# Side-chain swaps in a nanobody against a rhodanese domain-containing protein

The target is a rhodanese domain-containing protein from Sutterellaceae: MNLRIAAAAFSAVAMLCSSVYAQEPVNPQPATPLTYENPAYQKITPDVAKKMMEEGGVVVIDVREPNEYAEGHVKGAVNVPLSTLKPGVKLEAAPDLNQKVLVQCKSGVRAEKASKILVESGYKHVYNFYGTSQWPFGLVK

The starting nanobody, numbered sequentially along its chain, is: QVQLVETGGGLVQPGGSLRLSCTASGFTFGKYVITWYRQAPGKQRELVAVIIGADGFTNYTDSVRGRFTISRDNTKNMVYLQMNSLKPEDTAVYYCNVQALGSWGQGTQVTVSS

In silico complex, binder last:
């Protein structure tokens, strides 16, 4: 009885008909499992977040604790620790609820929690771009 | 199950135009962040264009700015990439991606050659 071998053969056939030209499409999404859903909230990849920052008109919030921020952070990010966020918050860096707000932490988990609070506080355009562990464009101190 | 299908690729001369389309089954594009990526032979996949929000805010990689236009038609549940003034450097497989879901299509080949 070798059902496990047969299952492996199925997966090998499905995956490896790919040509020499084809690398499997790489999903740029970080592996962090994030489950919050709301019309005002979206997850985005670091490369998309970078393009939004380059265009301007965004506020970038780092919701890690101050010691983590001081060790290295995304250029231009304002530290607003998740521990300080409460429902009804109005961010000093983004007093207009229509401001596009990009949120990050280390891996995206605290950023999702913070994003939920921001959406519940009335922010209309909240984007979670995960965090410093997935950020390939360098950190500043 | 979300599936994305890219169409509209082909062979075109330099200076020509193509319009790529992305359609979805099991998913409505709506206000979601949608991207086009491309991958040329021997190169890493690169971001080409992004459309953000229901109001159609867009951005592009520098090499295509002014030549390519991403757009969304929510009445047809379609996303487009209009590619004008095509160059040999634009030769690649083009992929549609839904950022929130990490969903990808199979890609459509664009070849710019005289």
């Amino acid at each position: 009885m070798n059902l496990r071998i047969a299952a492996a053969a199925f997966s090998a056939v499905a995956m490896l008909c790919s040509s020499v030209y084809a690398q499997e499409p790489v999903n740029p999404q970080p592996a962090t499992p994030l489950t919050y859903e709301n019309p005002a909230y979206q997850k985005i990849t670091p490369d998309v977040a970078k393009k939004m920052m380059e265009e301007g008109g965004v506020v970038v919030i780092d919701v890690r604790e101050p010691n983590e921020y001081a060790e290295g952070h995304v250029k231009g990010a304002v530290n607003v620790p998740l521990s300080t966020l409460k429902p009804g918050v109005k961010l000093e860096a983004a007093p207009d609820l229509n401001q596009k707000v990009l949120v990050q932490c280390k891996s995206g988990v605290r950023a999702e929690k913070a994003s939920k609070i921001l959406v519940e506080s009335g922010y209309k355009h909240v984007y979670n771009f995960y965090g410093t562990s997935q950020w390939p464009f360098g950190l500043v101190k | 199950q979300v599936q994305l299908v890219e169409t509209g690729g082909g062979l075109v001369q330099p200076g020509g135009s193509l319009r790529l389309s992305c359609t979805a089954s099991g998913f409505t594009f709506g206000k979601y962040v949608i991207t086009w990526y491309r991958q040329a032979p021997g190169k890493q996949r690169e971001l080409v264009a992004v459309i953000i929000g229901a109001d159609g805010f867009t951005n592009y990689t520098d090499s295509v700015r002014g030549r390519f236009t991403i757009s969304r038609d929510n009445t047809k549940n379609m996303v487009y990439l209009q590619m004008n003034s095509l160059k040999p450097e634009d030769t690649a497989v083009y992929y549609c991606n839904v950022q929130a879901l990490g969903s990808w299509g199979q890609g459509t080949q664009v070849t710019v050659s005289s």

All structures and binding effects described here are inferred by computation, not observed in experiments.

## I52->P and A100->G

I52->P with A100->G on the binder: predicted binding falls far below the baseline, here the starting design. In the baseline, I52 of CDR2 rests against target M52 and Y127, and the backbone of A100 in CDR3 hydrogen-bonds to target K43. The mutant has no reliable pose. Proline restricts a backbone and glycine loosens it, so either could disturb its loop.

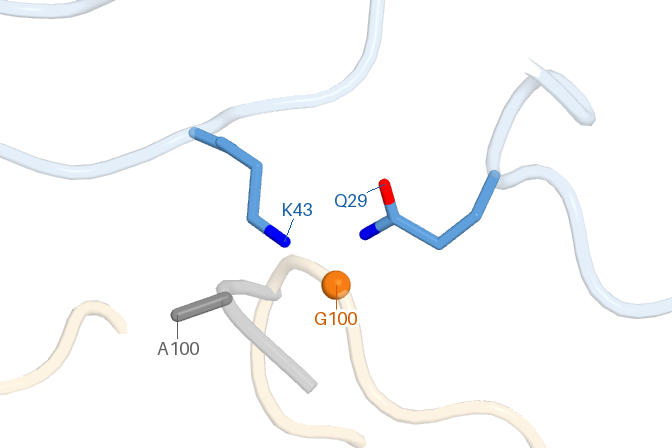
A100->G overlaid on the earlier pose near target Q29 and K43, with the old side chain gray, the new one orange and target residues blue. These views use one predicted model apiece and draw its polar contacts as dashes; some don't hold up in repeat predictions, and the text doesn't count them.

## A100->Y

Swap in A100->Y and the nanobody ends up a far weaker binder in the prediction. No dependable pose remains. Since alanine's backbone lies within hydrogen-bonding reach of target K43, a bulky ring may simply not fit.

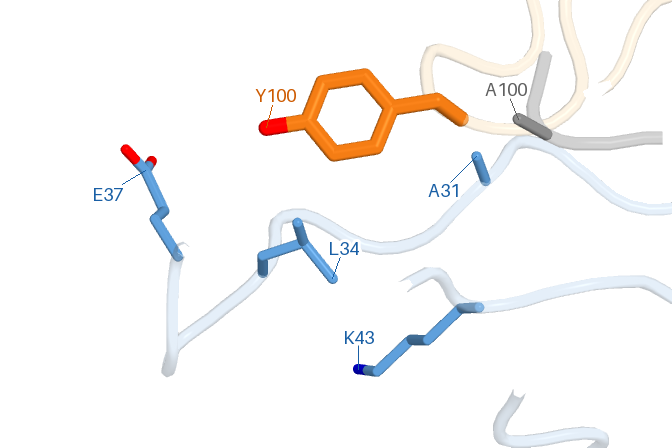
A100->Y beside target A31, L34, E37 and K43.

## I52->F

Carrying I52->F, the binder is predicted to hold about as well as the baseline. Phenylalanine keeps the contacts with target M52 and Y127 and reaches V48, but the pose shifts and binder V33 loses touch with Y127. Gain and loss may cancel, leaving the baseline unchanged.

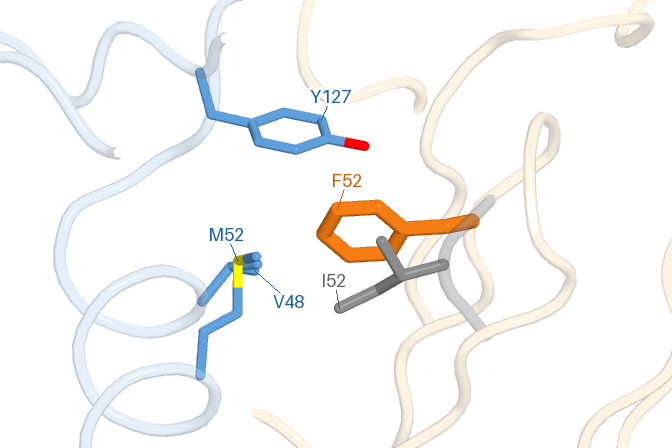
I52->F with target V48, M52 and Y127.

## I52->Y

I52->Y on the binder: computed binding drops steeply against the baseline. The packing on target M52 and Y127 gives way to an uncertain pose. Phenylalanine is tolerated here, so the likely trouble is the hydroxyl, which adds length and polarity at a largely hydrophobic patch.

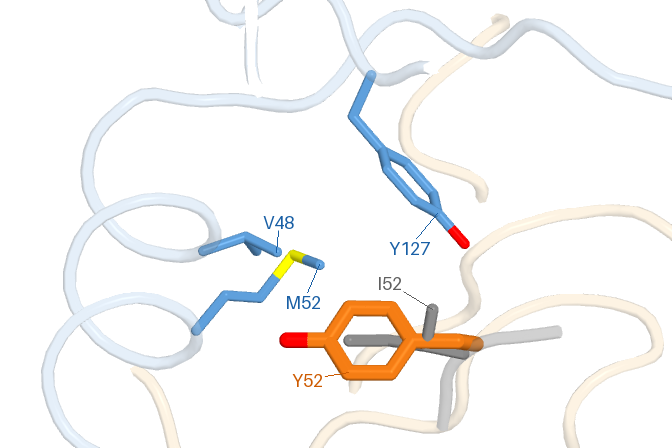
I52->Y overlaid on the earlier pose, with target V48, M52 and Y127.

## T35->F and N59->T

Swap in T35->F and N59->T and the result is a much weaker predicted binder. Baseline T35, in CDR1, only grazes target V48, while N59, in CDR2, lies against target K51 and hydrogen-bonds to its backbone. The mutant cannot be placed with confidence. Phenylalanine may crowd the interface, or threonine may be too short for that bond.

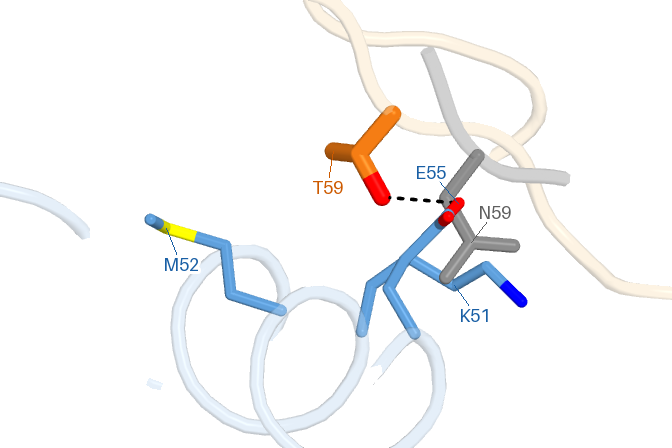
N59->T near target K51, M52 and E55.

## K31->T

Carrying K31->T, the binder is expected to bind more strongly than the baseline. This CDR1 position keeps its backbone hydrogen bond to target Q42 and gives up its packing on P39, so the contacts do not explain the gain. The mutant becomes the baseline.

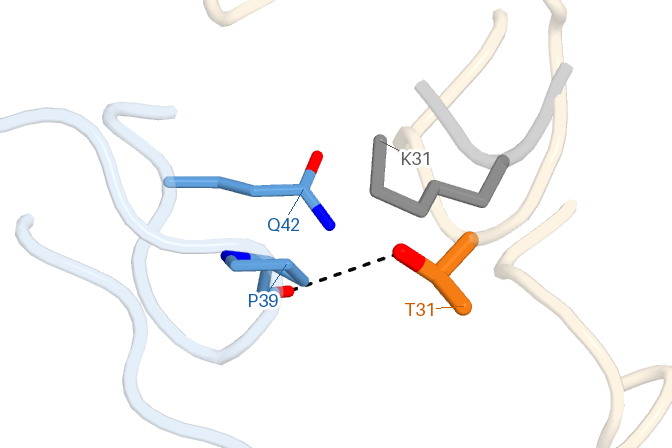
K31->T beside target P39 and Q42.

## T35->D and F57->S

T35->D with F57->S on the binder: modelled binding is far down on the baseline, and no convincing pose emerges. Aspartate puts a charge where threonine brushes the nonpolar target V48, and serine removes a CDR2 ring that covers target M52 and E55. Either could account for the loss.

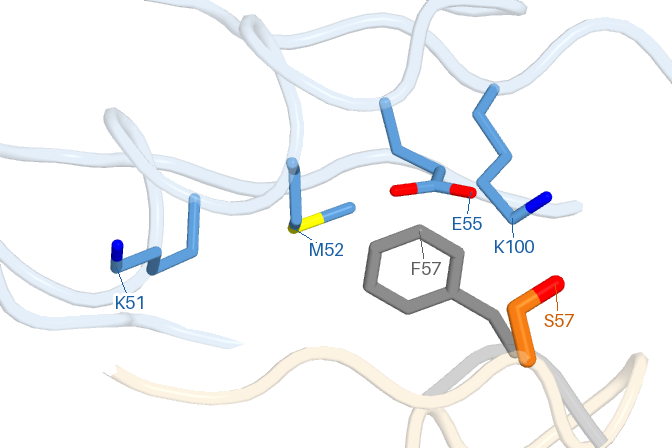
F57->S overlaid on the earlier pose, with target K51, M52, E55 and K100.

## A100->S and G102->D

Swap in A100->S and G102->D and the binder ends up stronger by prediction. In a shifted pose, S100 retains alanine's contact with target Q42 and hydrogen-bonds to the backbone of K43 through both its own backbone and its hydroxyl. D102, replacing a CDR3 glycine with no steady partner, touches and hydrogen-bonds to target N27. The swaps cannot be credited separately, and both enter the baseline.

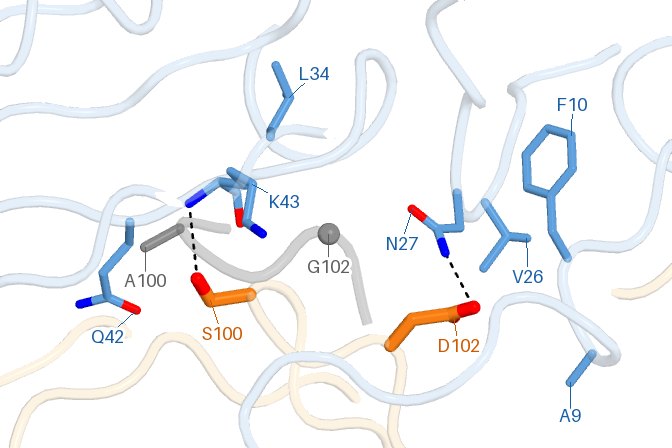
A100->S and G102->D among target A9, F10, V26, N27, L34, Q42 and K43.

## D102->N

Carrying D102->N, the binder is probably no different from the baseline in predicted strength. Asparagine still lies against target N27 but loses the hydrogen bond, suggesting that neither this bond nor the negative charge matters much. D102 stays.

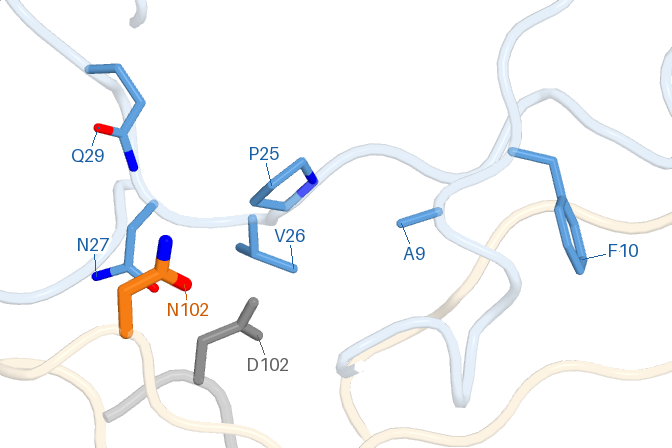
D102->N with target A9, F10, P25, V26, N27 and Q29.

## F57->W

F57->W on the binder: predicted binding rises above the baseline. Tryptophan covers target M52 and E55 as phenylalanine does, extends to K51, and hydrogen-bonds to E55. A broader ring with an NH donor plausibly suits this partly nonpolar, partly charged helix surface.

The pose also moves. Binder S100 gains a hydrogen bond to target Q42, while binder T31 and V33 lose their backbone bonds to it and V33 leaves target Y127. W57 joins the baseline.

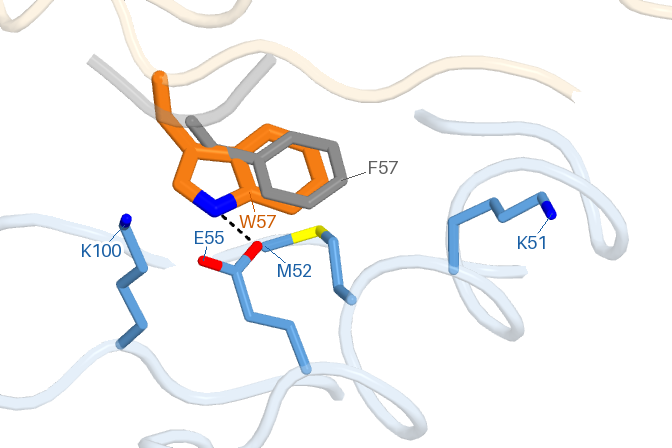
F57->W with target K51, M52, E55 and K100.

## Q99->S

Swap in Q99->S and the computed result is a weaker binder. Glutamine in CDR3 lies against target I44 and T45 and hydrogen-bonds to both the side chain and backbone of T45. Serine, apparently too short, only skims this area. As the pose shifts, binder V33 regains its bond to target Q42, but binder L47 leaves target V48 and S100 loses its backbone pairing with target K43. Q99 is kept.

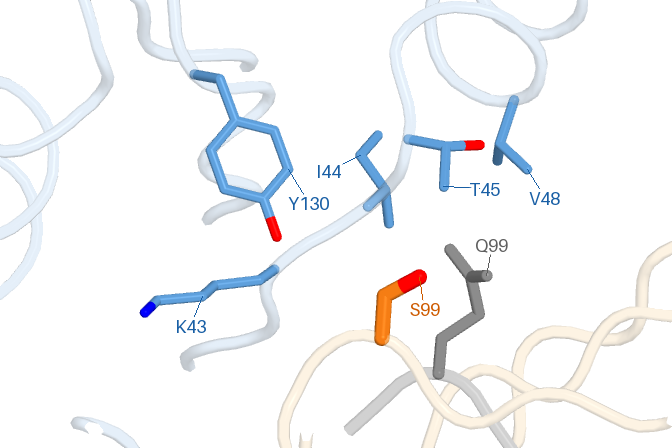
Q99->S near target K43, I44, T45, V48 and Y130.

## D102->N in the W57 background

Carrying D102->N, the binder is again expected to match the baseline. Here aspartate forms a salt bridge with target R4 and a hydrogen bond to N27, whereas asparagine merely rests on N27. The pose shifts, and binder S100 loses its backbone pairing with target K43. These bonds evidently count for little in this setting, and D102 remains.

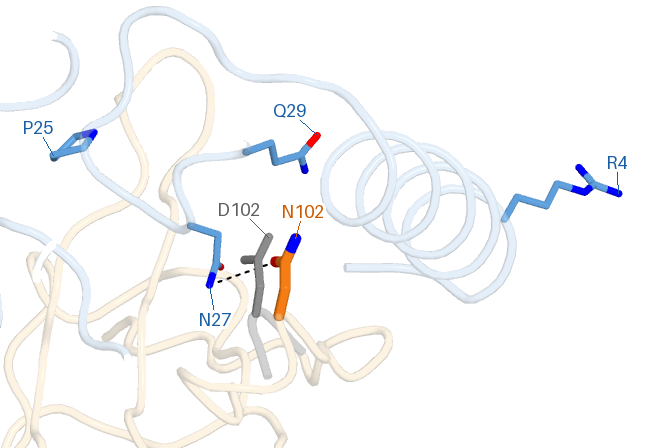
D102->N with target R4, P25, N27 and Q29.

## F29->L, I52->F and A54->R

F29->L, I52->F and A54->R on the binder: modelled binding is up on the baseline. Position 29 in CDR1 has no steady target contact before or after. F52 again adds target V48 to M52 and Y127. In CDR2, where alanine has no lasting partner, R54 stretches along target P39, A40 and H125 and hydrogen-bonds to the backbone of K124.

With the shift in pose, binder T31 meets target P39 and V33 recovers its backbone bond to Q42. Arginine's reach is a plausible source of the gain, as I52->F alone is neutral in the starting design, but no mutant isolates it. All three swaps pass into the baseline.

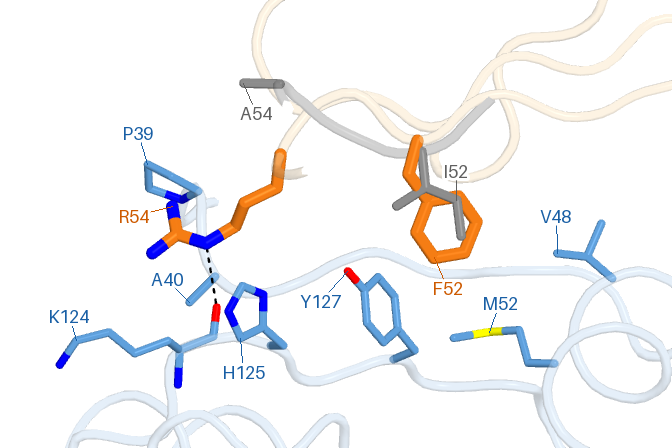
I52->F and A54->R, with the old binder overlaid on the new pose, among target P39, A40, V48, M52, K124, H125 and Y127.

## W57->Y and S100->E

Swap in W57->Y and S100->E and the binder comes out far weaker in the prediction, with no trustworthy pose. Tyrosine may not reproduce tryptophan's fit on target K51, M52 and E55. Glutamate brings bulk and charge where serine touches target L34 and hydrogen-bonds to Q42 and the backbone of K43. Crowding would echo A100->Y, though either swap could be responsible.

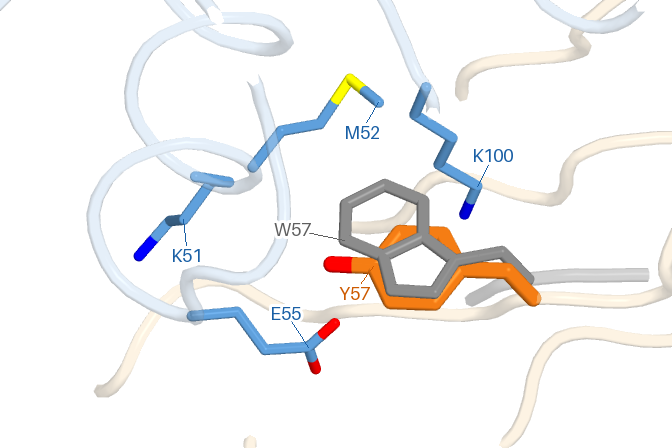
W57->Y overlaid on the earlier pose, with target K51, M52, E55 and K100.

## T35->W

Carrying T35->W, the binder is predicted to be much weaker than the baseline. Where threonine just grazes target V48, tryptophan presses against I44, T45 and V48. However, the pose shifts, separating binder V33 from target I44, binder Y37 from its packing on target D47, and binder F52 from target V48. The ring seems to act as a wedge, making its own contacts at its neighbours' expense.

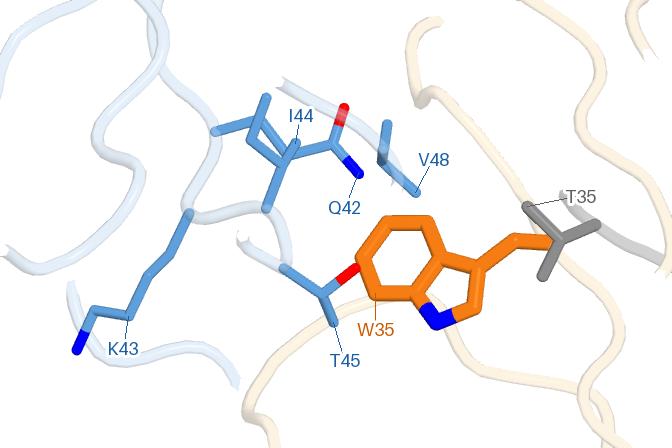
T35->W against target Q42, K43, I44, T45 and V48.

## The resulting design

The best design carries F29->L, K31->T, I52->F, A54->R, F57->W, A100->S and G102->D. Its interface is modelled with confidence, and its predicted binding is far better than that of the starting nanobody.

Its sequence is: QVQLVETGGGLVQPGGSLRLSCTASGFTLGTYVITWYRQAPGKQRELVAVIFGRDGWTNYTDSVRGRFTISRDNTKNMVYLQMNSLKPEDTAVYYCNVQSLDSWGQGTQVTVSS

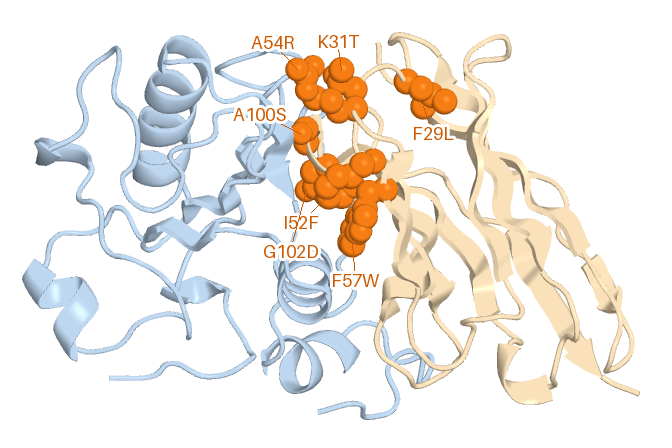
The final complex, with the target pale blue, the binder pale orange and side chains that differ from the start as orange spheres.

## What the predictions favor

Along target Q42 to T45, the predictions favor well-placed hydrogen bonds. The backbones of binder T31 and V33 bind Q42, a small polar S100 engages Q42 and K43, and Q99 has the length to reach T45. Framework Y37 bonds to target T45 and D47.

Around the target helix, they favor hydrophobic cover: isoleucine or phenylalanine at binder 52 against target M52 and Y127, and tryptophan at 57 across K51, M52 and E55. At the edge, binder R54 reaches the target loops and D55 pairs with target K100, although neither is tested alone. Binder 102 accepts aspartate or asparagine equally.

The predictions disfavor tyrosine at binder 52, a shortened side chain at 99, and bulky rings at 35 or 100. Every mutant that replaces T35 fares far worse, so threonine is the safest choice there. Added contact appears to help only when the rest of the interface can stay seated.